The target was a STAS/SEC14 domain-containing protein from Adhaeribacter, possibly a single domain of the full protein.

Target sequence: MSYKLNLTLVYSSEFIKIEADREQDYLLATWLQQPTSATFREQLQWVTDYALANHINKALFDIRERAYLEVVDQNWLMREIMPLFKENNLRFAYLISKTTLAAMDIFRIQAAVEANMPGKNQMELNTFLNKDEAINWLMQTR

The binder was a nanobody (VHH) of 114 residues, numbered here sequentially along the chain rather than by an antibody scheme.

Starting sequence: QVQLQESGGGLVQAGGSLRLSCAASGSNVGVSRMGWYRQAPGKQREFVAISGYTWTKYAGSVKGRFTISRDNAKNTVYLQMNSLEPEDTAVYYCNVRNFNDQYWGQGTQVTVSA

Here is the predicted structure of the unmutated complex.
Amino acid sequence: MSYKLNLTLVYSSEFIKIEADREQDYLLATWLQQPTSATFREQLQWVTDYALANHINKALFDIRERAYLEVVDQNWLMREIMPLFKENNLRFAYLISKTTLAAMDIFRIQAAVEANMPGKNQMELNTFLNKDEAINWLMQTR
Amino acid sequence: QVQLQESGGGLVQAGGSLRLSCAASGSNVGVSRMGWYRQAPGKQREFVAISGYTWTKYAGSVKGRFTISRDNAKNTVYLQMNSLEPEDTAVYYCNVRNFNDQYWGQGTQVTVSA
Repeated sequence: MSYKLNLTLVYSSEFIKIEADREQDYLLATWLQQPTSATFREQLQWVTDYALANHINKALFDIRERAYLEVVDQNWLMREIMPLFKENNLRFAYLISKTTLAAMDIFRIQAAVEANMPGKNQMELNTFLNKDEAINWLMQTR
Repeated sequence: QVQLQESGGGLVQAGGSLRLSCAASGSNVGVSRMGWYRQAPGKQREFVAISGYTWTKYAGSVKGRFTISRDNAKNTVYLQMNSLEPEDTAVYYCNVRNFNDQYWGQGTQVTVSA
């Protein structure tokens, strides 16, 4: 059974497209090409500000066109961004291609999320090759 | 559309303090960044301070004297202005942003007498 979303365009640039379904507290971030580190951090900070301000608790990151993150950017993400969502019970998914090196940075991020599972705030992360499967998982109860 | 209600301006002697506030309403979409700009007579509007959801930045001329904060549940931003100097005299404008969308308040006058 496919979940139907009513997406509204929030933002678009040559690097990223942001869409949301505010009734479902859902965000879709689609990377359109490989960013520089500066662009990655700037754009992700905007997504973070938006998600926190609008109480987004389900997110799909389509990274099929973002081939990799530098190690320093992976460290920044885990140190500065991910902790901001501990109290939101954020569930998020990566949509990847089979050939992307992004799978290595996703593994590090998934391990960091799993290490923070004890306690009352639960951030969940999964990785998918199929968009409909990602959406179905994101929309599951609990 | 977003509506902005500013308050807290006025006349104060040098060395004094004021607290500005700006409440955003009229949309069920939360605002991503909130901040303050000011414009003195005959000068261009200049940046004062901005708050993202969990971070802040300040203009160099106010750093250490002004503090920006926000109440995210009320979509309200505050500017605590301490150690005011005559050079801080200006109309202060609230600015709220959601990516490319931005909105401006009507401005509130702050006057610092010697």

The site on the target was mostly helical, taking in Arg22, much of the stretch from Gln45 to Asn54, and Leu84, with Val10, Tyr11 and Ile18 contributed by strands. Nothing here was measured: every structure was computed and every effect is a prediction. Each mutant was made from, and compared with, the best design up to that point, called the parent.

## Mutant 1: position 99

In silico, p.Phe99Leu was expected to lower affinity for the target. Phe99, in the binder's CDR3, lay against target Val10, Tyr11, Trp46 and Tyr50. Leucine touched the same residues, and binder Asn100 even gained a hydrogen bond to the target's Val10 backbone. The contacts alone did not explain the loss, but a flat ring may fill this aromatic patch better than a smaller, branched chain.

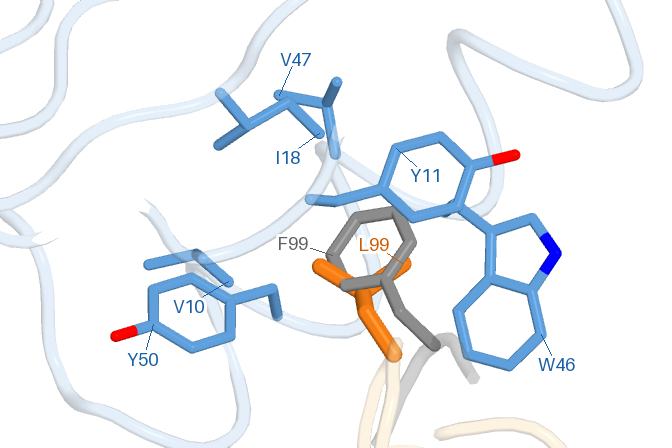
Binder p.Phe99Leu near target Val10, Tyr11, Trp46 and Tyr50, with the old side chain gray, the new one orange and target residues blue. In every panel, a dashed line is a polar contact in that particular model; the discussion ignores those that don't recur across predictions.

## Mutant 2: position 53

Next came p.Tyr53Glu, and the computed verdict was a large loss. In CDR2, Tyr53 rested on target Leu52 and Ala53 and made a backbone hydrogen bond with target Asp49. The mutant could not be placed reliably on the target. A negative charge plausibly sat badly beside both an aspartate and a nonpolar surface.

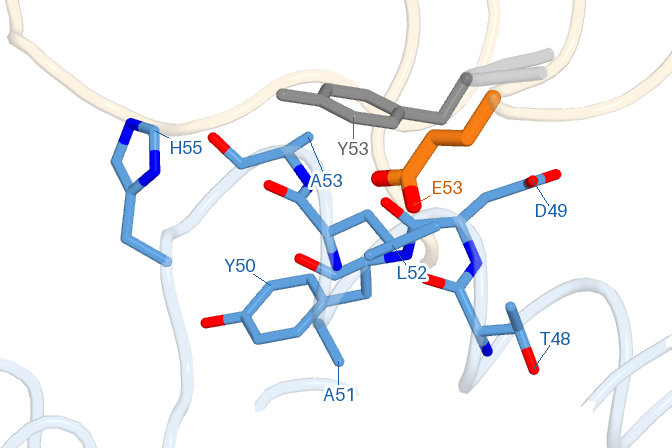
Binder p.Tyr53Glu, overlaid on the parent's pose, near target Asp49, Leu52 and Ala53.

## Mutant 3: positions 32 and 33

In our computational screen, p.Ser32Gly/p.Arg33Pro was predicted to weaken binding greatly. Both original CDR1 residues touched target Trp46; Ser32 also met target Asp49, with which Arg33 formed a salt bridge. No dependable complex emerged for the mutant. Proline cannot make that bridge, and both replacements can alter a loop's shape, but their effects could not be separated.

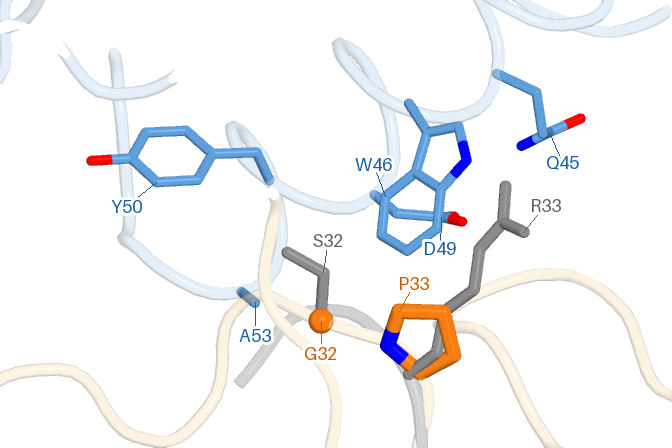
Binder p.Ser32Gly/p.Arg33Pro, overlaid on the parent's pose, near target Trp46, Asp49 and Tyr50.

## Mutant 4: position 53

Introducing p.Tyr53His gave a steep decline in predicted binding. Where tyrosine had covered target Leu52 and Ala53, histidine left the binding mode uncertain. An aromatic ring was apparently not sufficient in itself.

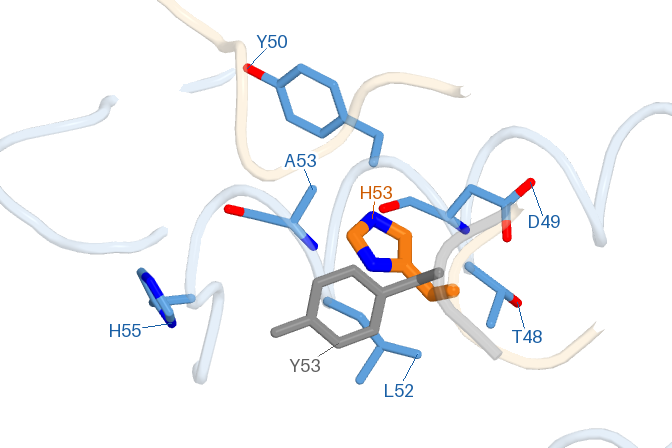
Binder p.Tyr53His, overlaid on the parent's pose, near target Asp49, Leu52 and Ala53.

## Mutant 5: positions 29 and 32

In silico, p.Val29Gln/p.Ser32Ala was expected to raise affinity. Binder Val29 had only grazed target Arg22 and Asn54, whereas the longer, polar Gln29 lay against Arg22 and hydrogen-bonded to both it and target Tyr50. Binder Ala32 kept serine's contacts with target Trp46 and Asp49 and added Tyr50, as might suit a methyl group among aromatic rings. Either mutation could have supplied the gain, and both passed into the new parent.

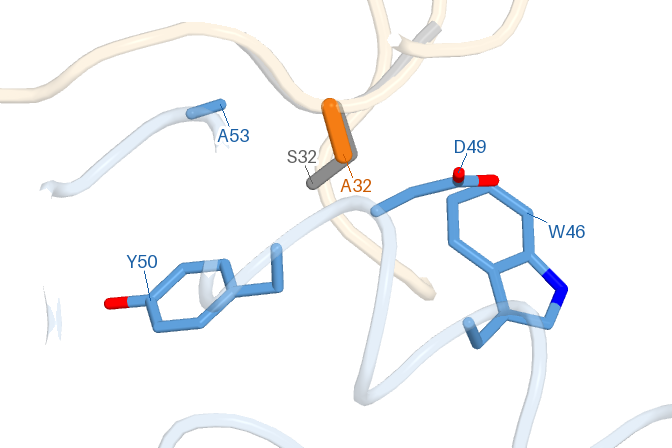
Binder p.Ser32Ala near target Trp46, Asp49 and Tyr50.

## Mutant 6: position 53

For p.Tyr53Gln, the computed verdict was about neutral. Glutamine preserved the backbone hydrogen bond to target Asp49 and the contacts with Leu52 and Ala53, and also leaned on Asp49. A ring therefore seemed dispensable, and the contrast with similarly shaped glutamate pointed to charge as that mutant's problem. The parent kept Tyr53.

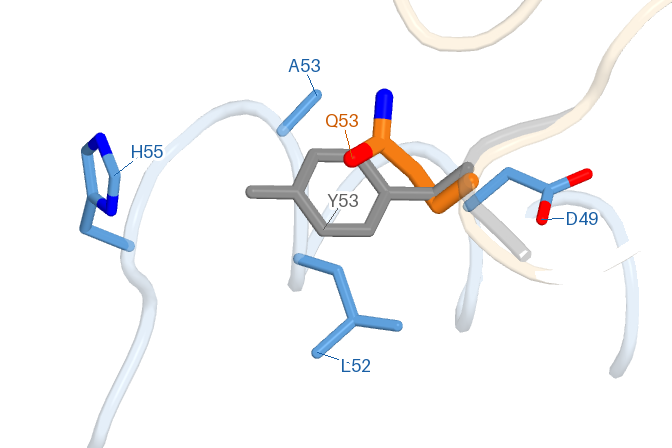
Binder p.Tyr53Gln near target Asp49, Leu52 and Ala53.

## Mutant 7: position 53

Our screen predicted that p.Tyr53Leu would weaken binding sharply. Leucine might seem a natural partner for target Leu52 and Ala53, yet no convincing complex was obtained. The contacts did not reveal why, though hydrophobicity alone was evidently not enough.

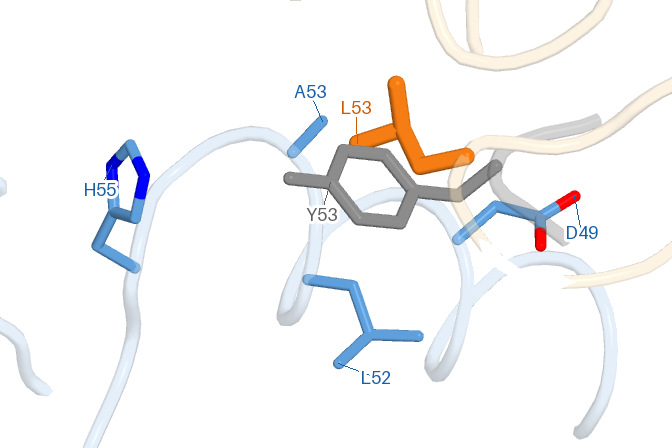
Binder p.Tyr53Leu near target Asp49, Leu52 and Ala53.

## Mutant 8: position 97

With p.Arg97Phe came a large decline in modelled binding. Arg97, in the binder's CDR3, lay against target Trp46, and the mutant had no well-defined position on the target. Although phenylalanine can stack with tryptophan, a rigid ring may not have fitted where a flexible, polar chain had.

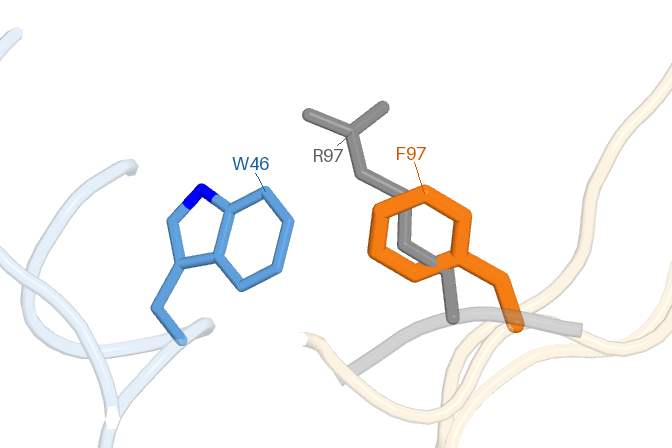
Binder p.Arg97Phe beside target Trp46.

## Mutant 9: positions 53 and 99

In silico, p.Tyr53Phe/p.Phe99Thr was expected to lower affinity substantially. Binder Phe53 reproduced tyrosine's contacts. In this parent, Phe99 reached target Val10, Tyr11, Ile18, Trp46, Val47 and Tyr50, of which the small Thr99 retained only Val10. CDR1 loosened too: Gln29 lost its hydrogen bond to target Tyr50, and Ala32 came away from Trp46 and Tyr50. Emptying the hydrophobic pocket was the likelier cause, although neither mutation was tested alone.

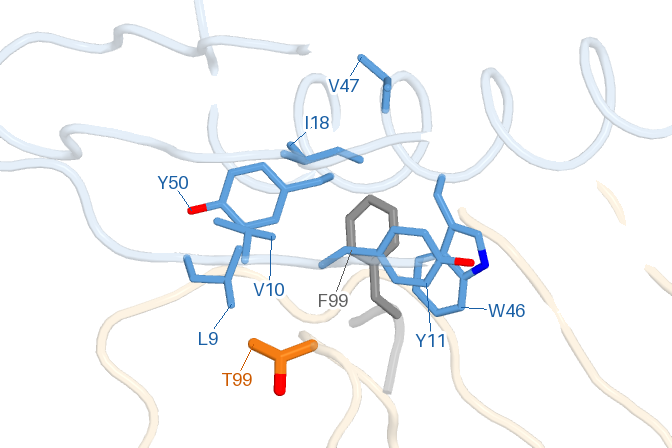
Binder p.Phe99Thr near target Val10, Tyr11, Ile18, Trp46, Val47 and Tyr50.

## Mutant 10: position 99

The computed verdict on p.Phe99Asp was a heavy loss. The ring's broad contact with the target pocket gave way to a complex that could not be modelled with confidence. Aspartate was probably too short to fill the space, and burying a charge among nonpolar groups is costly.

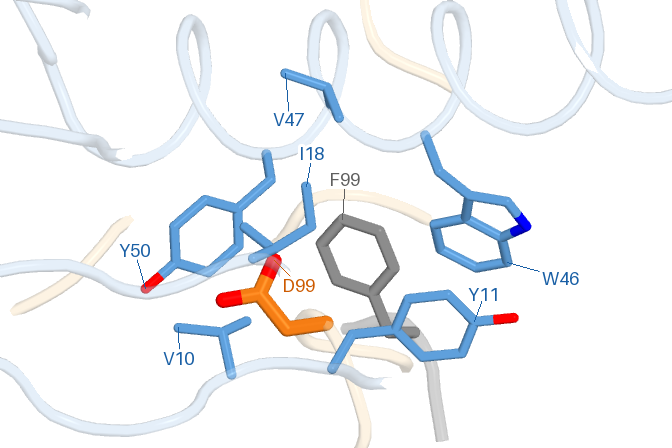
Binder p.Phe99Asp, overlaid on the parent's pose, near target Val10, Tyr11, Trp46 and Tyr50.

## Mutant 11: position 30

In the screen, p.Gly30Glu was predicted to weaken binding severely. Gly30, in the binder's CDR1, made a backbone hydrogen bond with target Asn54; with glutamate, no trustworthy arrangement was found. That close approach may have left no room for a side chain, or required a backbone conformation that favors glycine.

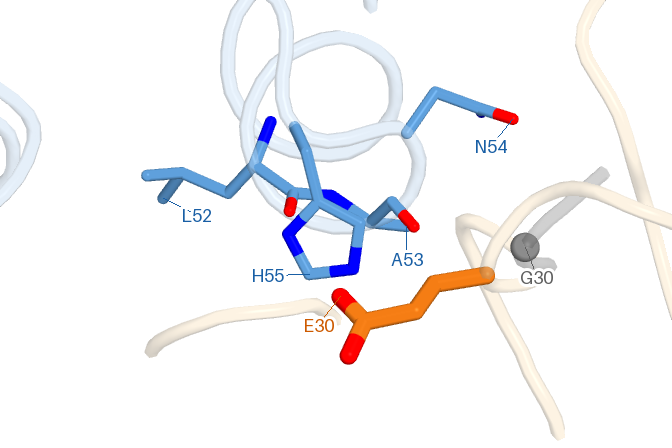
Binder p.Gly30Glu, overlaid on the parent's pose, near target Ala53 and Asn54.

## Mutant 12: positions 32 and 33

Introducing p.Ala32Gly/p.Arg33Asn brought a steep fall in predicted binding, and the mutant could not be positioned reliably. Glycine removed the methyl group that faced target Trp46, Asp49 and Tyr50, while short, neutral asparagine could not replace the salt bridge to Asp49. As in mutant 3, the two positions changed together, so neither could be singled out.

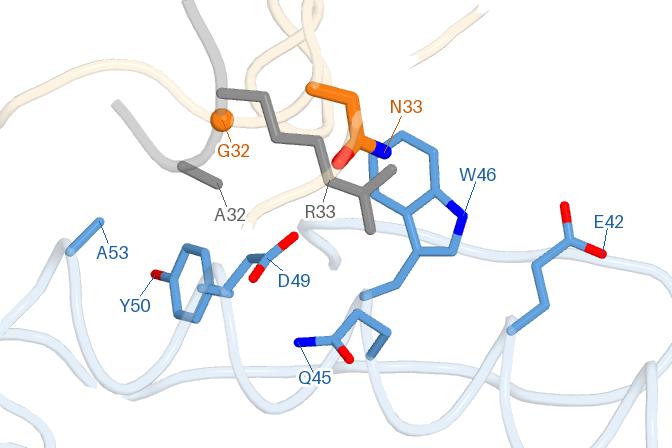
Binder p.Ala32Gly/p.Arg33Asn near target Trp46, Asp49 and Tyr50.

## Mutant 13: position 97

In silico, p.Arg97Gln was expected to raise affinity. Glutamine lay against target Trp46 just as arginine had, so the contacts did not account for the gain. Taken with the phenylalanine result, it suggested a preference for a slim, flexible, polar chain, with no need for charge. This mutant became the parent.

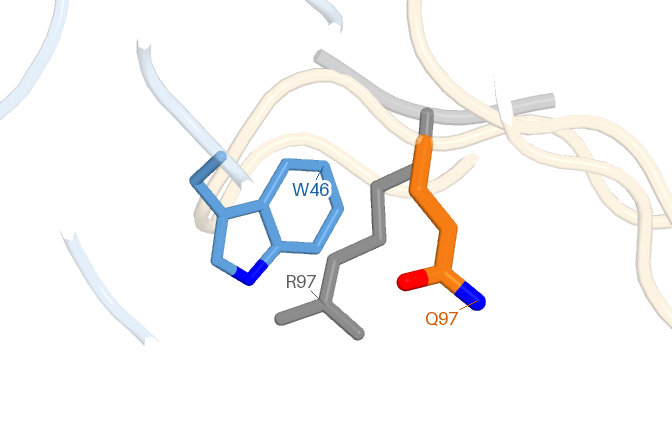
Binder p.Arg97Gln beside target Trp46.

## Mutant 14: position 31

For p.Val31Phe, the computed verdict was a gain, and the mutation was carried forward. Both side chains merely brushed target Ala53, while binder Gln29 lost its packing against target Arg22 and its hydrogen bond to Tyr50. The contacts offered no explanation, though the larger ring may have helped shape CDR1.

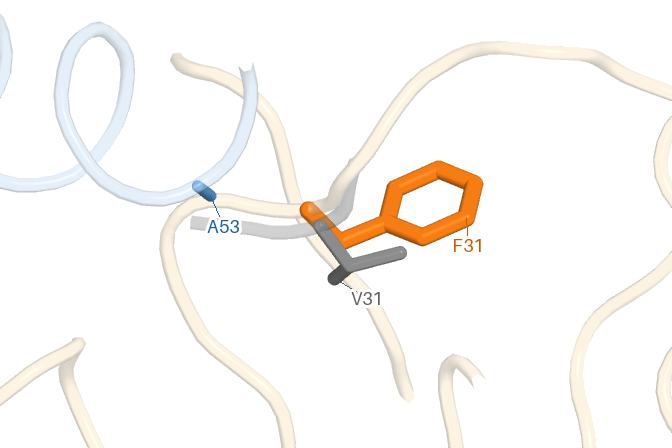
Binder p.Val31Phe beside target Ala53.

## Mutant 15: position 98

Our screen predicted that p.Asn98Tyr would weaken binding greatly. Asn98, in the binder's CDR3, had sat against target Tyr50, but tyrosine only skimmed Val10, Trp46 and Tyr50. Binder Ala32 also lost touch with target Tyr50, and Phe99 with target Val47. The bulkier residue seemed to displace its neighbors without settling in itself.

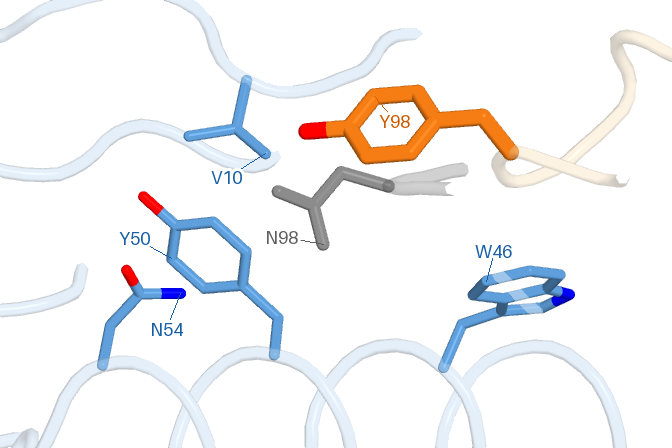
Binder p.Asn98Tyr near target Val10, Trp46 and Tyr50.

The best design overall was mutant 14, carrying p.Val29Gln/p.Val31Phe/p.Ser32Ala/p.Arg97Gln. It was predicted to bind far better than the starting nanobody, with a confidently modelled interface.

Final sequence: QVQLQESGGGLVQAGGSLRLSCAASGSNQGFARMGWYRQAPGKQREFVAISGYTWTKYAGSVKGRFTISRDNAKNTVYLQMNSLEPEDTAVYYCNVQNFNDQYWGQGTQVTVSA

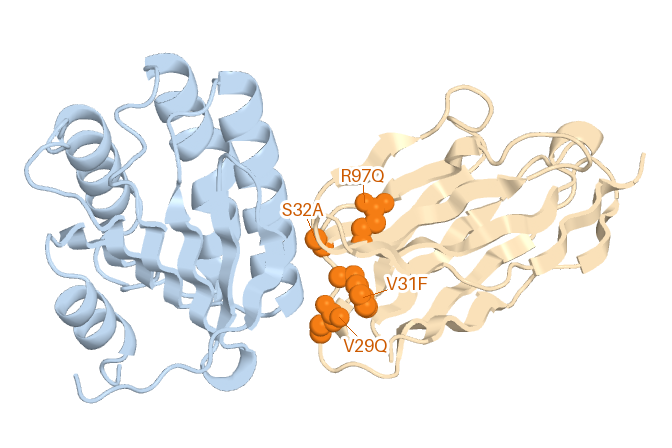
The final complex, with the target pale blue, the binder pale orange and side chains differing from the start shown as orange spheres.

Taken together, the predictions favored a binder built around the target's Trp46, Asp49 and Tyr50. They favored phenylalanine at binder position 99 to fill the hydrophobic pocket, over smaller or charged residues, with a compact asparagine rather than tyrosine at 98 and glutamine rather than arginine or phenylalanine at 97.

In CDR1, the models preferred glycine at 30 for the backbone bond to target Asn54, and alanine at 32 with arginine at 33 for packing on Trp46 and pairing with Asp49. Gln29 and Phe31 belonged to the best design, but neither had a firm role at its interface. In CDR2, tyrosine or glutamine at 53 suited target Leu52 and Ala53, whereas glutamate, histidine and leucine were best avoided. Binder Thr54, Trp55 and Asn100 met target Leu84, Asp49 and Tyr11 respectively, but were never varied. Finally, acidic residues were disfavored wherever they were tried, at binder positions 30, 53 and 99.